# Designing a nanobody against a Chloroflexota DNA-binding protein

Target, a DNA-binding protein from Chloroflexota: MNKNADPLAWATLAEEDYLLARLALSQEKPLQYGVCFHAQQCAEKYLKAILALQGKAFPKTHDLLALSDLCQQSGVIVPISADRLDRLSAYAVQVRYPGEEPTLEETQDAIEIAQATRRFVREFVGLY

Starting nanobody, numbered sequentially along the chain: EVQLVESGGGTVQPGGSLRLSCEVSGTGTILLIGGWDRQAPGKQRELVATILSSGRTVYADSVKGRFAISRDKDKNTVYLEMNNLKPEDTAVYYCDVFYYDSSRQVLGDSWGQGTQVTVSS

Structure prediction before any mutation:
Amino acid sequence: MNKNADPLAWATLAEEDYLLARLALSQEKPLQYGVCFHAQQCAEKYLKAILALQGKAFPKTHDLLALSDLCQQSGVIVPISADRLDRLSAYAVQVRYPGEEPTLEETQDAIEIAQATRRFVREFVGLY
Amino acid sequence: EVQLVESGGGTVQPGGSLRLSCEVSGTGTILLIGGWDRQAPGKQRELVATILSSGRTVYADSVKGRFAISRDKDKNTVYLEMNNLKPEDTAVYYCDVFYYDSSRQVLGDSWGQGTQVTVSS
């Protein structure tokens, strides 16, 4: 299990992923997998910031629901539904074949889930 | 408590240049990520350029090769050098920063009131 002592470091890396997702979305021809990848990374790293703040160790994982469950075990209820977190995890690992890329609707969904996670975690971490 | 002072906007002819600056104030404020967004009339706000905590820079395709973002960590200031300006660059430009307030031990973000850039003949 990873030993992670610095919530600020996780939040900074998460914020970088958020900005990269926004950049990928803002292109004239949006880079939909790039948006989804960085949106997932943003949410993942923000959840890890909570775990680091709570002093809870966590495995290397990209499974957002698993990280949210660990947050709950530490006493922090993440107000993002299991369905939304599972969708975002899936978007980030999908599609190795032409024609199976995320749709623009799925891409927008991904960044909205990341935004909701970001908003929650930043308020939580700001208490410290 | 954190304040942003944006400057450098104005009106220029096509092909002209401007340099925007954004000074981030506040004792103990550490600038982690700096950036510029813009919003043209009737359009959504879009990211223009970002300088990451590592110093890596990223740009929207529409400005790549023409704009350059930089920062001065000692002055907590982010700059956007805009060259070869085009009418489609006309917009309000917003400084958008992510910072750590070491005195309060909190993360924050802030954006400016915006500075108008107008490119017209």
């Amino acid at each position: 299990m990873n030993k992670n002592a610095d919530p600020l470091a996780w939040a900074t890396l998460a914020e970088e992923d958020y900005l990269l997702a926004r950049l990928a979305l803002s292109q004239e021809k949006p880079l939909q997998y790039g948006v989804c990848f960085h949106a997932q990374q943003c949410a993942e790293k923000y959840l890890k910031a909570i775990l680091a703040l709570q002093g809870k160790a966590f495995p290397k994982t990209h499974d957002l629901l698993a990280l949210s469950d660990l947050c709950q075990q530490s006493g922090v209820i993440v107000p993002i539904s299991a369905d939304r977190l599972d969708r975002l995890s899936a978007y980030a690992v999908q599609v190795r074949y032409p024609g199976e890329e995320p749709t623009l609707e799925e891409t927008q969904d991904a960044i909205e889930i990341a935004q909701a996670t970001r908003r929650f975690v930043r308020e939580f971490v700001g208490l410290y | 408590e954190v304040q942003l002072v944006e400057s450098g906007g104005g009106t220029v002819q096509p092909g002209g240049s401007l340099r925007l600056s954004c000074e981030v104030s506040g004792t103990g404020t550490i600038l982690l990520i700096g950036g510029w967004d813009r919003q043209a009339p009737g359009k959504q706000r879009e990211l223009v350029a970002t300088i990451l905590s590592s110093g890596r820079t990223v740009y929207a395709d529409s400005v790549k090769g023409r704009f350059a973002i930089s920062r001065d960590k000692d002055k907590n200031t982010v700059y956007l050098e805009m060259n070869n300006l085009k009418p489609e660059d006309t917009a309000v430009y917003y400084c958008d920063v992510f910072y750590y307030d070491s005195s309060r031990q909190v993360l924050g973000d802030s954006w400016g009131q915006g500075t108008q850039v107008t490119v017209s003949s």

All structures and outcomes here are computed predictions, not measurements.

## S54K+F98N+R104V

Does predicted binding rise after S54K+F98N+R104V?

Result: No, it falls. Neither this variant, altered in CDR2 and CDR3, nor the starting design docks reliably, so the comparison is tentative and contacts cannot explain it. The starting design remains the incumbent.

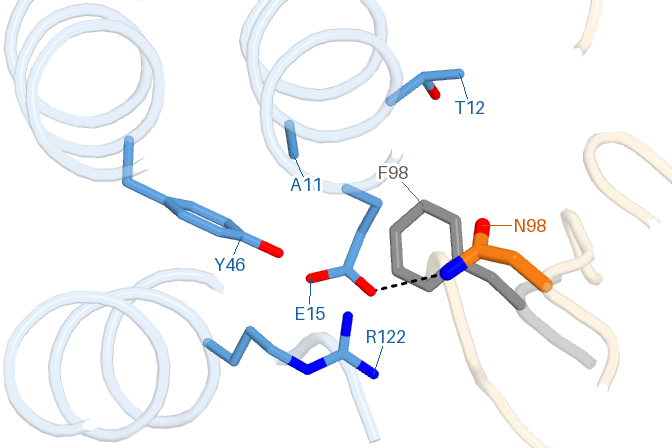
F98N near target Ala11, Thr12, Glu15 and Arg122, with the old side chain gray, the new one orange and target residues blue. Only one of the repeated predictions is pictured each time, with dashes for its possible hydrogen bonds; the discussion ignores those that don't recur across predictions.

## D96N

Does D96N strengthen or weaken the modelled complex?

Result: It does neither. Removing this CDR3 negative charge leaves the binder's placement uncertain, and the incumbent stays.

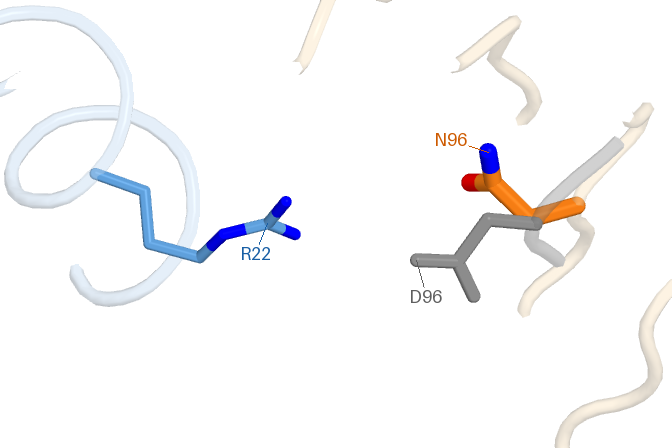
D96N with target Arg22.

## I33L+F98L+Y100W

What does I33L+F98L+Y100W do to the complex's predicted strength?

Result: It weakens it. The replacements reshape hydrophobic side chains in CDR1 and CDR3, but no dependable pose reveals which matters.

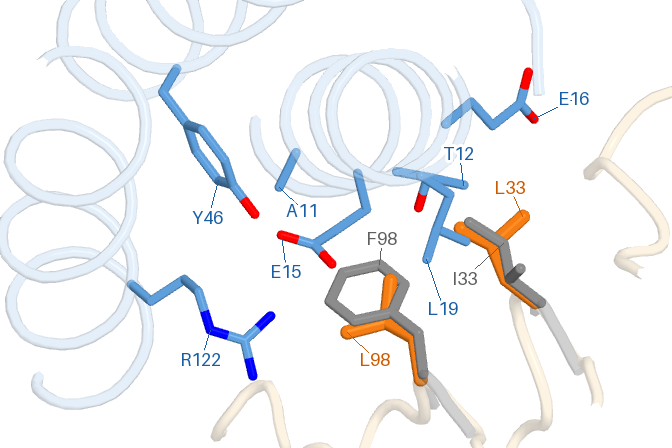
I33L and F98L near target Thr12, Glu15, Glu16 and Leu19.

## Y59M

Could Y59M weaken the predicted interaction?

Result: Unlikely; it should stay similar. Trading a CDR2 ring for flexible methionine leaves docking unresolved, and the replacement is not kept.

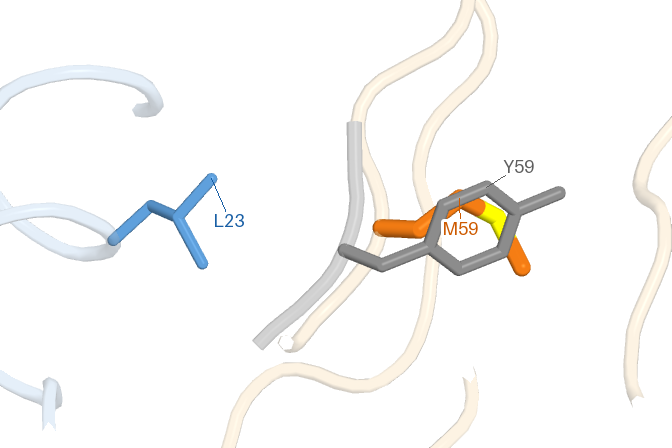
Y59M with target Leu23.

## F98S

How can the binding consequence of F98S be summarised?

Result: Reduced predicted binding. Small, polar serine lacks the hydrophobic surface of the binder's Phe98, a possible cause that the uncertain poses cannot confirm.

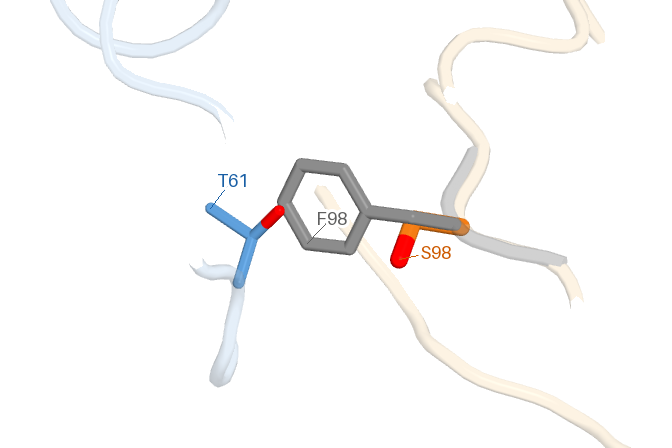
F98S with target Thr61, the old binder laid onto the new pose.

## Y100W

Does computed binding rise after Y100W?

Result: No, it stays flat. The larger CDR3 ring brings no reliable pose and is not kept. This hints that the earlier I33L+F98L+Y100W loss involves the other replacements.

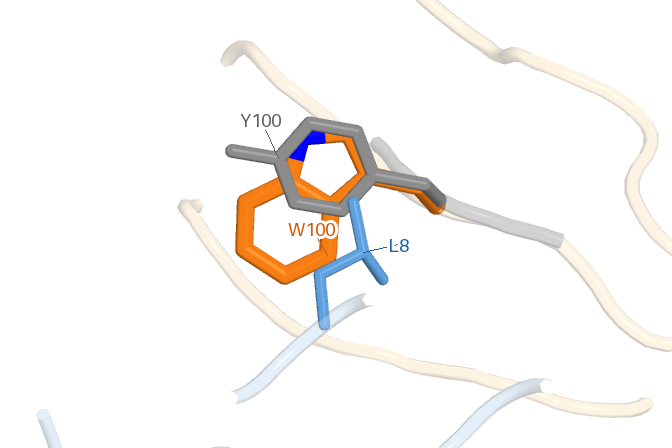
Y100W with target Leu8.

## F98H

Does F98H strengthen or weaken the predicted complex?

Result: It weakens it. Histidine keeps a ring, but a smaller, more polar one. With docking still unsettled, this only suggests that aromaticity is not enough.

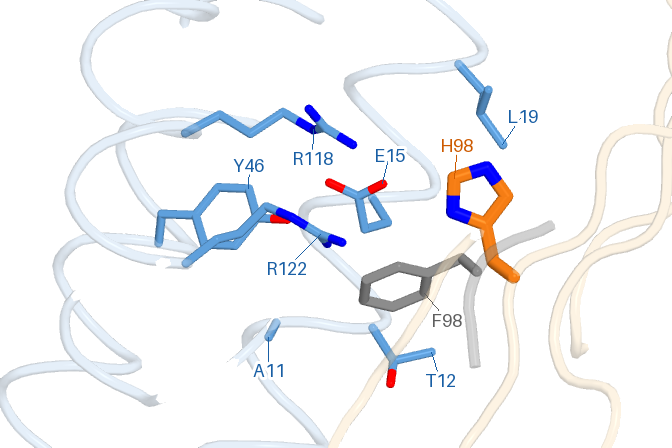
F98H near target Thr12, Glu15, Arg118 and Arg122.

## S53D+F98L+G108D

What does S53D+F98L+G108D do to the complex's modelled strength?

Result: It weakens it. The variant adds negative charges to CDR2 and CDR3 and again removes Phe98. There are no trustworthy contacts to separate these effects.

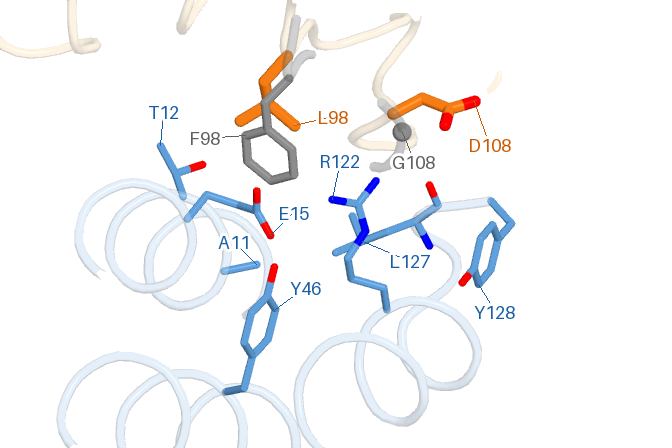
F98L and G108D near target Glu15, Arg122, Leu127 and Tyr128.

## F98I

Could F98I weaken the computed interaction?

Result: Yes, it likely does, though both poses are doubtful. Isoleucine is hydrophobic but branched, so phenylalanine's flat shape may matter too.

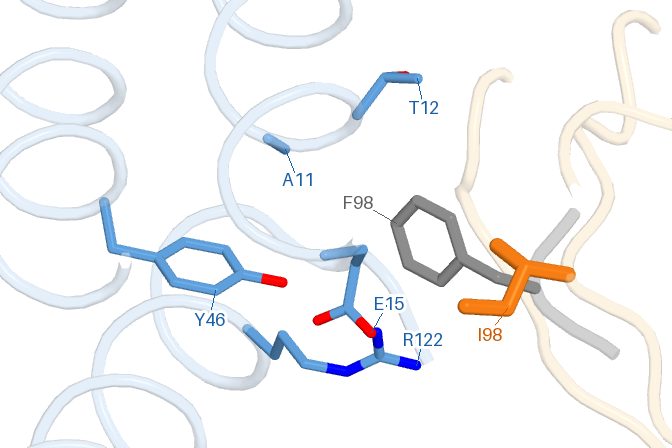
F98I near target Ala11, Thr12, Glu15 and Arg122.

## L32F+S54D+F98N

In brief, how does L32F+S54D+F98N affect binding?

Result: Predicted binding is reduced. This variant, altered in all three CDRs, has no reliable interface to explain the loss. Like every losing variant so far, it lacks Phe98.

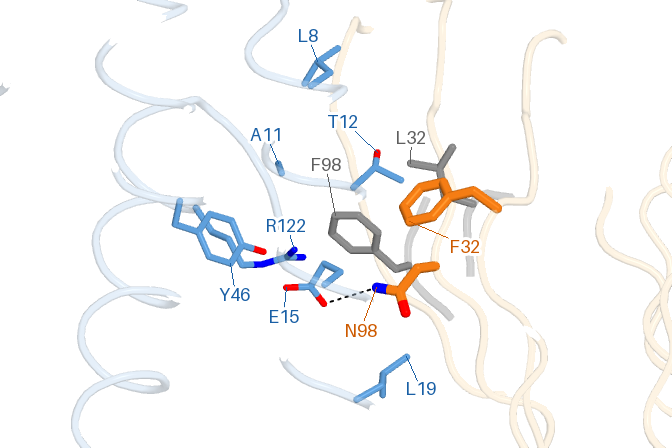
F98N and L32F near target Leu8, Thr12, Glu15 and Arg122.

## V58A

Does predicted binding rise after V58A?

Result: Yes, it rises sharply, and this variant becomes the incumbent. A credible pose appears, with Ala58 in CDR2 just grazing target Leu20 and Leu23.

So light a contact hardly explains the gain. Perhaps trimming the branched valine lets the binder settle against this hydrophobic stretch of helix.

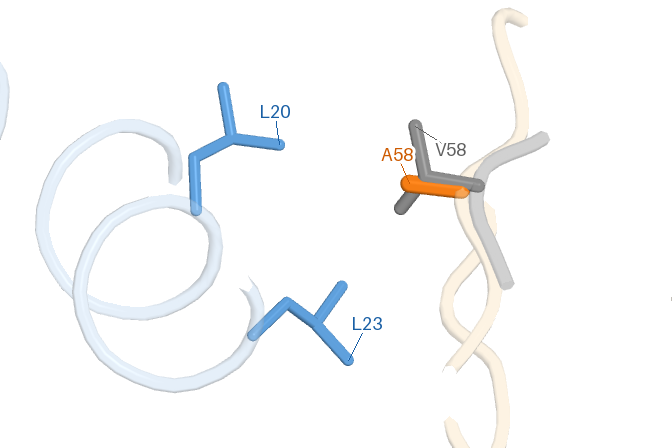
V58A with target Leu20 and Leu23.

## L107Y

Does L107Y strengthen or weaken the modelled complex?

Result: It weakens it greatly. The incumbent's CDR3 Leu107 rests against target Leu8, a natural hydrophobic pairing. With tyrosine the binder no longer docks reliably, perhaps because the larger, rigid ring fits poorly.

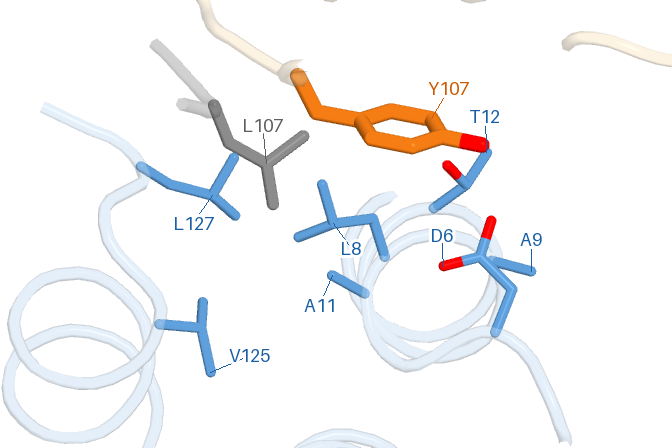
L107Y near target Leu8, Ala11, Thr12 and Val125.

## L52F+S53D+D109N

What does L52F+S53D+D109N do to the complex's predicted strength?

Result: It strengthens it, and all three replacements enter the incumbent. In CDR2, Leu52 lay against target Glu16, whereas Phe52 also reaches Leu19 and Leu20. Asp53 keeps serine's backbone hydrogen bond to Glu16 but loses the other hydrogen bond to it.

In CDR3, Asp109's salt bridges with target Arg118 and Arg122 give way to a hydrogen bond from Asn109 to Arg122. Binder Asp61 also loses its backbone hydrogen bond to target Gln27. Broader hydrophobic packing may outweigh these polar losses, but no variant isolates any one replacement.

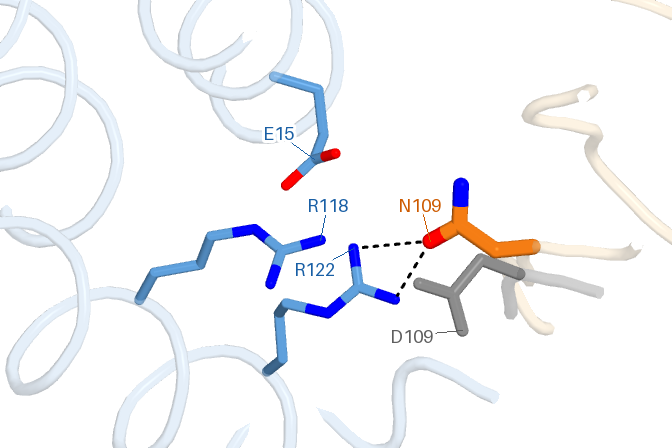
D109N with target Glu15, Arg118 and Arg122.

## Y100E

Could Y100E weaken the predicted interaction?

Result: Yes, it likely does, so the incumbent stays. Tyr100 in CDR3 leans on target Leu8, while glutamate finds no lasting partner, and binder Ile33 loses contact with target Thr12. A charged side chain is probably a poor substitute for a ring beside leucine.

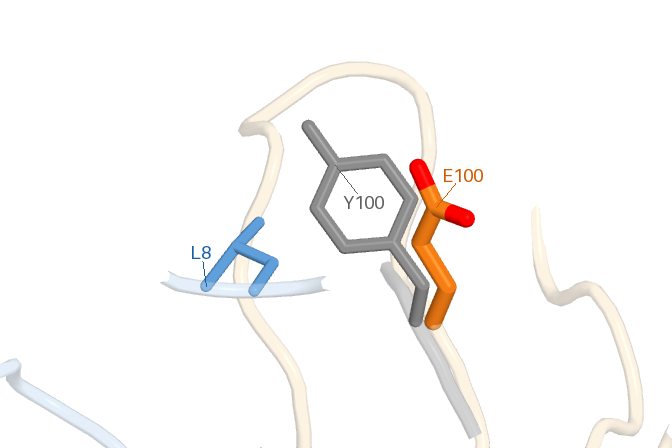
Y100E with target Leu8.

## G34W

How can the binding consequence of G34W be summarised?

Result: Enhanced predicted binding, making this variant the incumbent. Neither glycine nor tryptophan at this CDR1 position touches the target consistently.

Elsewhere, binder Leu32 gains contact with target Leu8, and binder Leu107 shifts from Leu8 to Val125. The benefit therefore seems indirect, perhaps because the bulky ring repositions neighbouring loops.

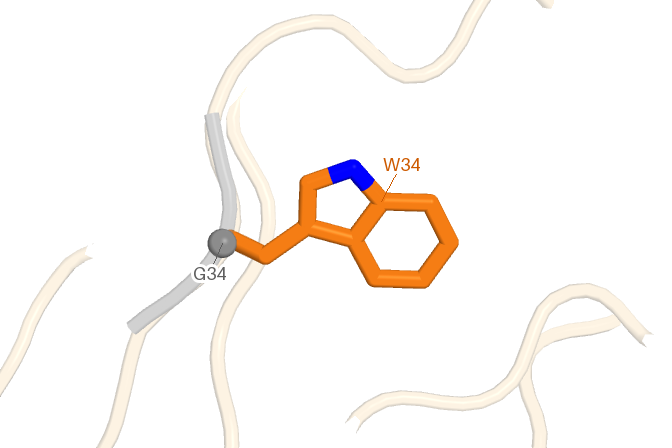
G34W, with no target residue close enough to be drawn.

## F98H

Does computed binding rise after F98H in the present incumbent?

Result: No, it falls steeply. Binder Phe98 nestles against target Thr12, Glu15 and Arg122, probably using the nonpolar parts of their side chains. With histidine, no reliable pose remains. Together with the serine and isoleucine losses, this suggests a need for a large, flat, hydrophobic side chain.

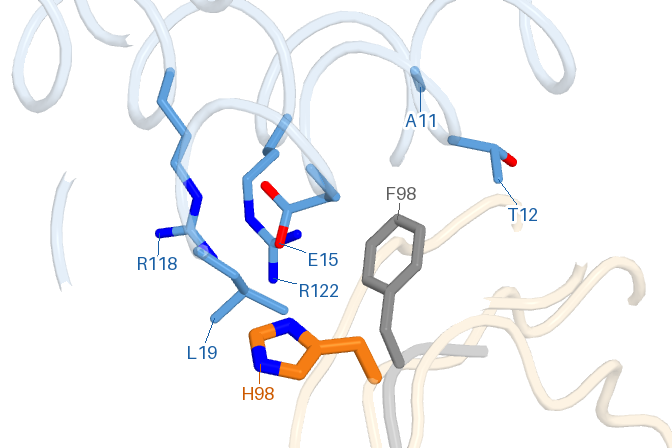
F98H near target Thr12, Glu15, Leu19 and Arg122.

## I33Y+Y59V+Q105I

Does I33Y+Y59V+Q105I strengthen or weaken the predicted complex?

Result: It weakens it greatly, and docking becomes uncertain. In the incumbent, CDR1 Ile33 sits against target Thr12, Glu15, Glu16 and Leu19. CDR2 Tyr59 brushes target Leu23, and CDR3 Gln105 lies against target Tyr128.

Tyrosine may crowd the closely surrounded position 33, but the other replacements could share responsibility.

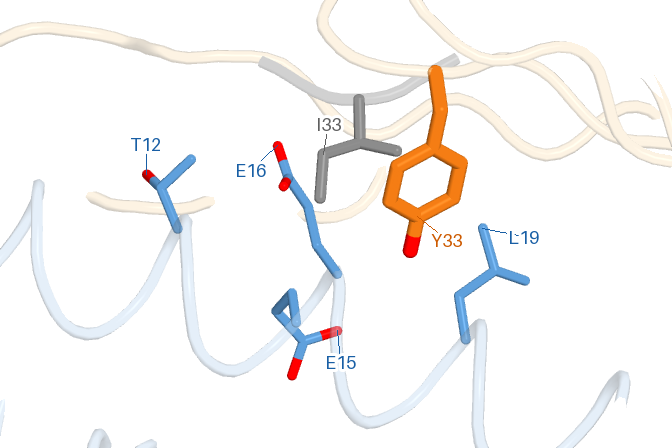
I33Y with target Thr12, Glu15, Glu16 and Leu19.

## L107W

What does L107W do to the complex's modelled strength?

Result: It weakens it, and the incumbent stays. Binder Leu107 touches target Val125, while tryptophan spreads across Pro7, Leu8, Ala11, Arg122 and Val125. The wider contact does not explain the loss. Since tyrosine also loses here, the position seems to suit leucine better than a bulky ring.

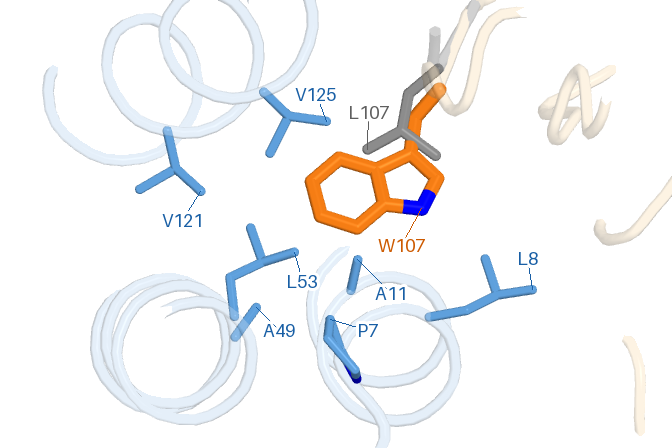
L107W near target Pro7, Leu8, Ala11 and Val125.

## The best design and what the target wants

The best design carries G34W+L52F+S53D+V58A+D109N: EVQLVESGGGTVQPGGSLRLSCEVSGTGTILLIWGWDRQAPGKQRELVATIFDSGRTAYADSVKGRFAISRDKDKNTVYLEMNNLKPEDTAVYYCDVFYYDSSRQVLGNSWGQGTQVTVSS

It is predicted to bind far better than the starting design, with moderate confidence in its interface.

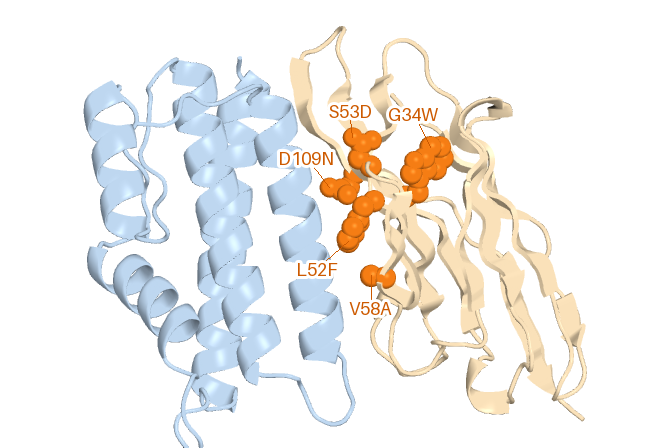
The final complex, with the target pale blue, the binder pale orange and side chains that differ from the start as orange spheres.

The predictions favor hydrophobic packing along the target's helical surface from Leu8 to Leu23. The best-supported choice is binder Phe98, against target Thr12, Glu15 and Arg122. Binder Ile33, Phe52 and framework Leu47 converge on target Leu19, while binder Leu32 and Tyr100 cover target Leu8. Near the target's C-terminus, binder Gln105, Val106 and Leu107 meet Tyr128, Gly126 and Val125, respectively.

Polar contacts complete the modelled interface. Binder Asp37 forms a salt bridge with target Arg22, Asp53 a backbone hydrogen bond with Glu16, and Asn109 a hydrogen bond with Arg122, while binder Asp61 rests against Gln27. Phe52, Asp53 and Asn109 are supported only as a set.

The predictions also favor small alanine at binder position 58 and bulky tryptophan at 34, both probably acting indirectly. They favor avoiding smaller or more polar residues at 98, glutamate at 100 and large aromatic rings at 107.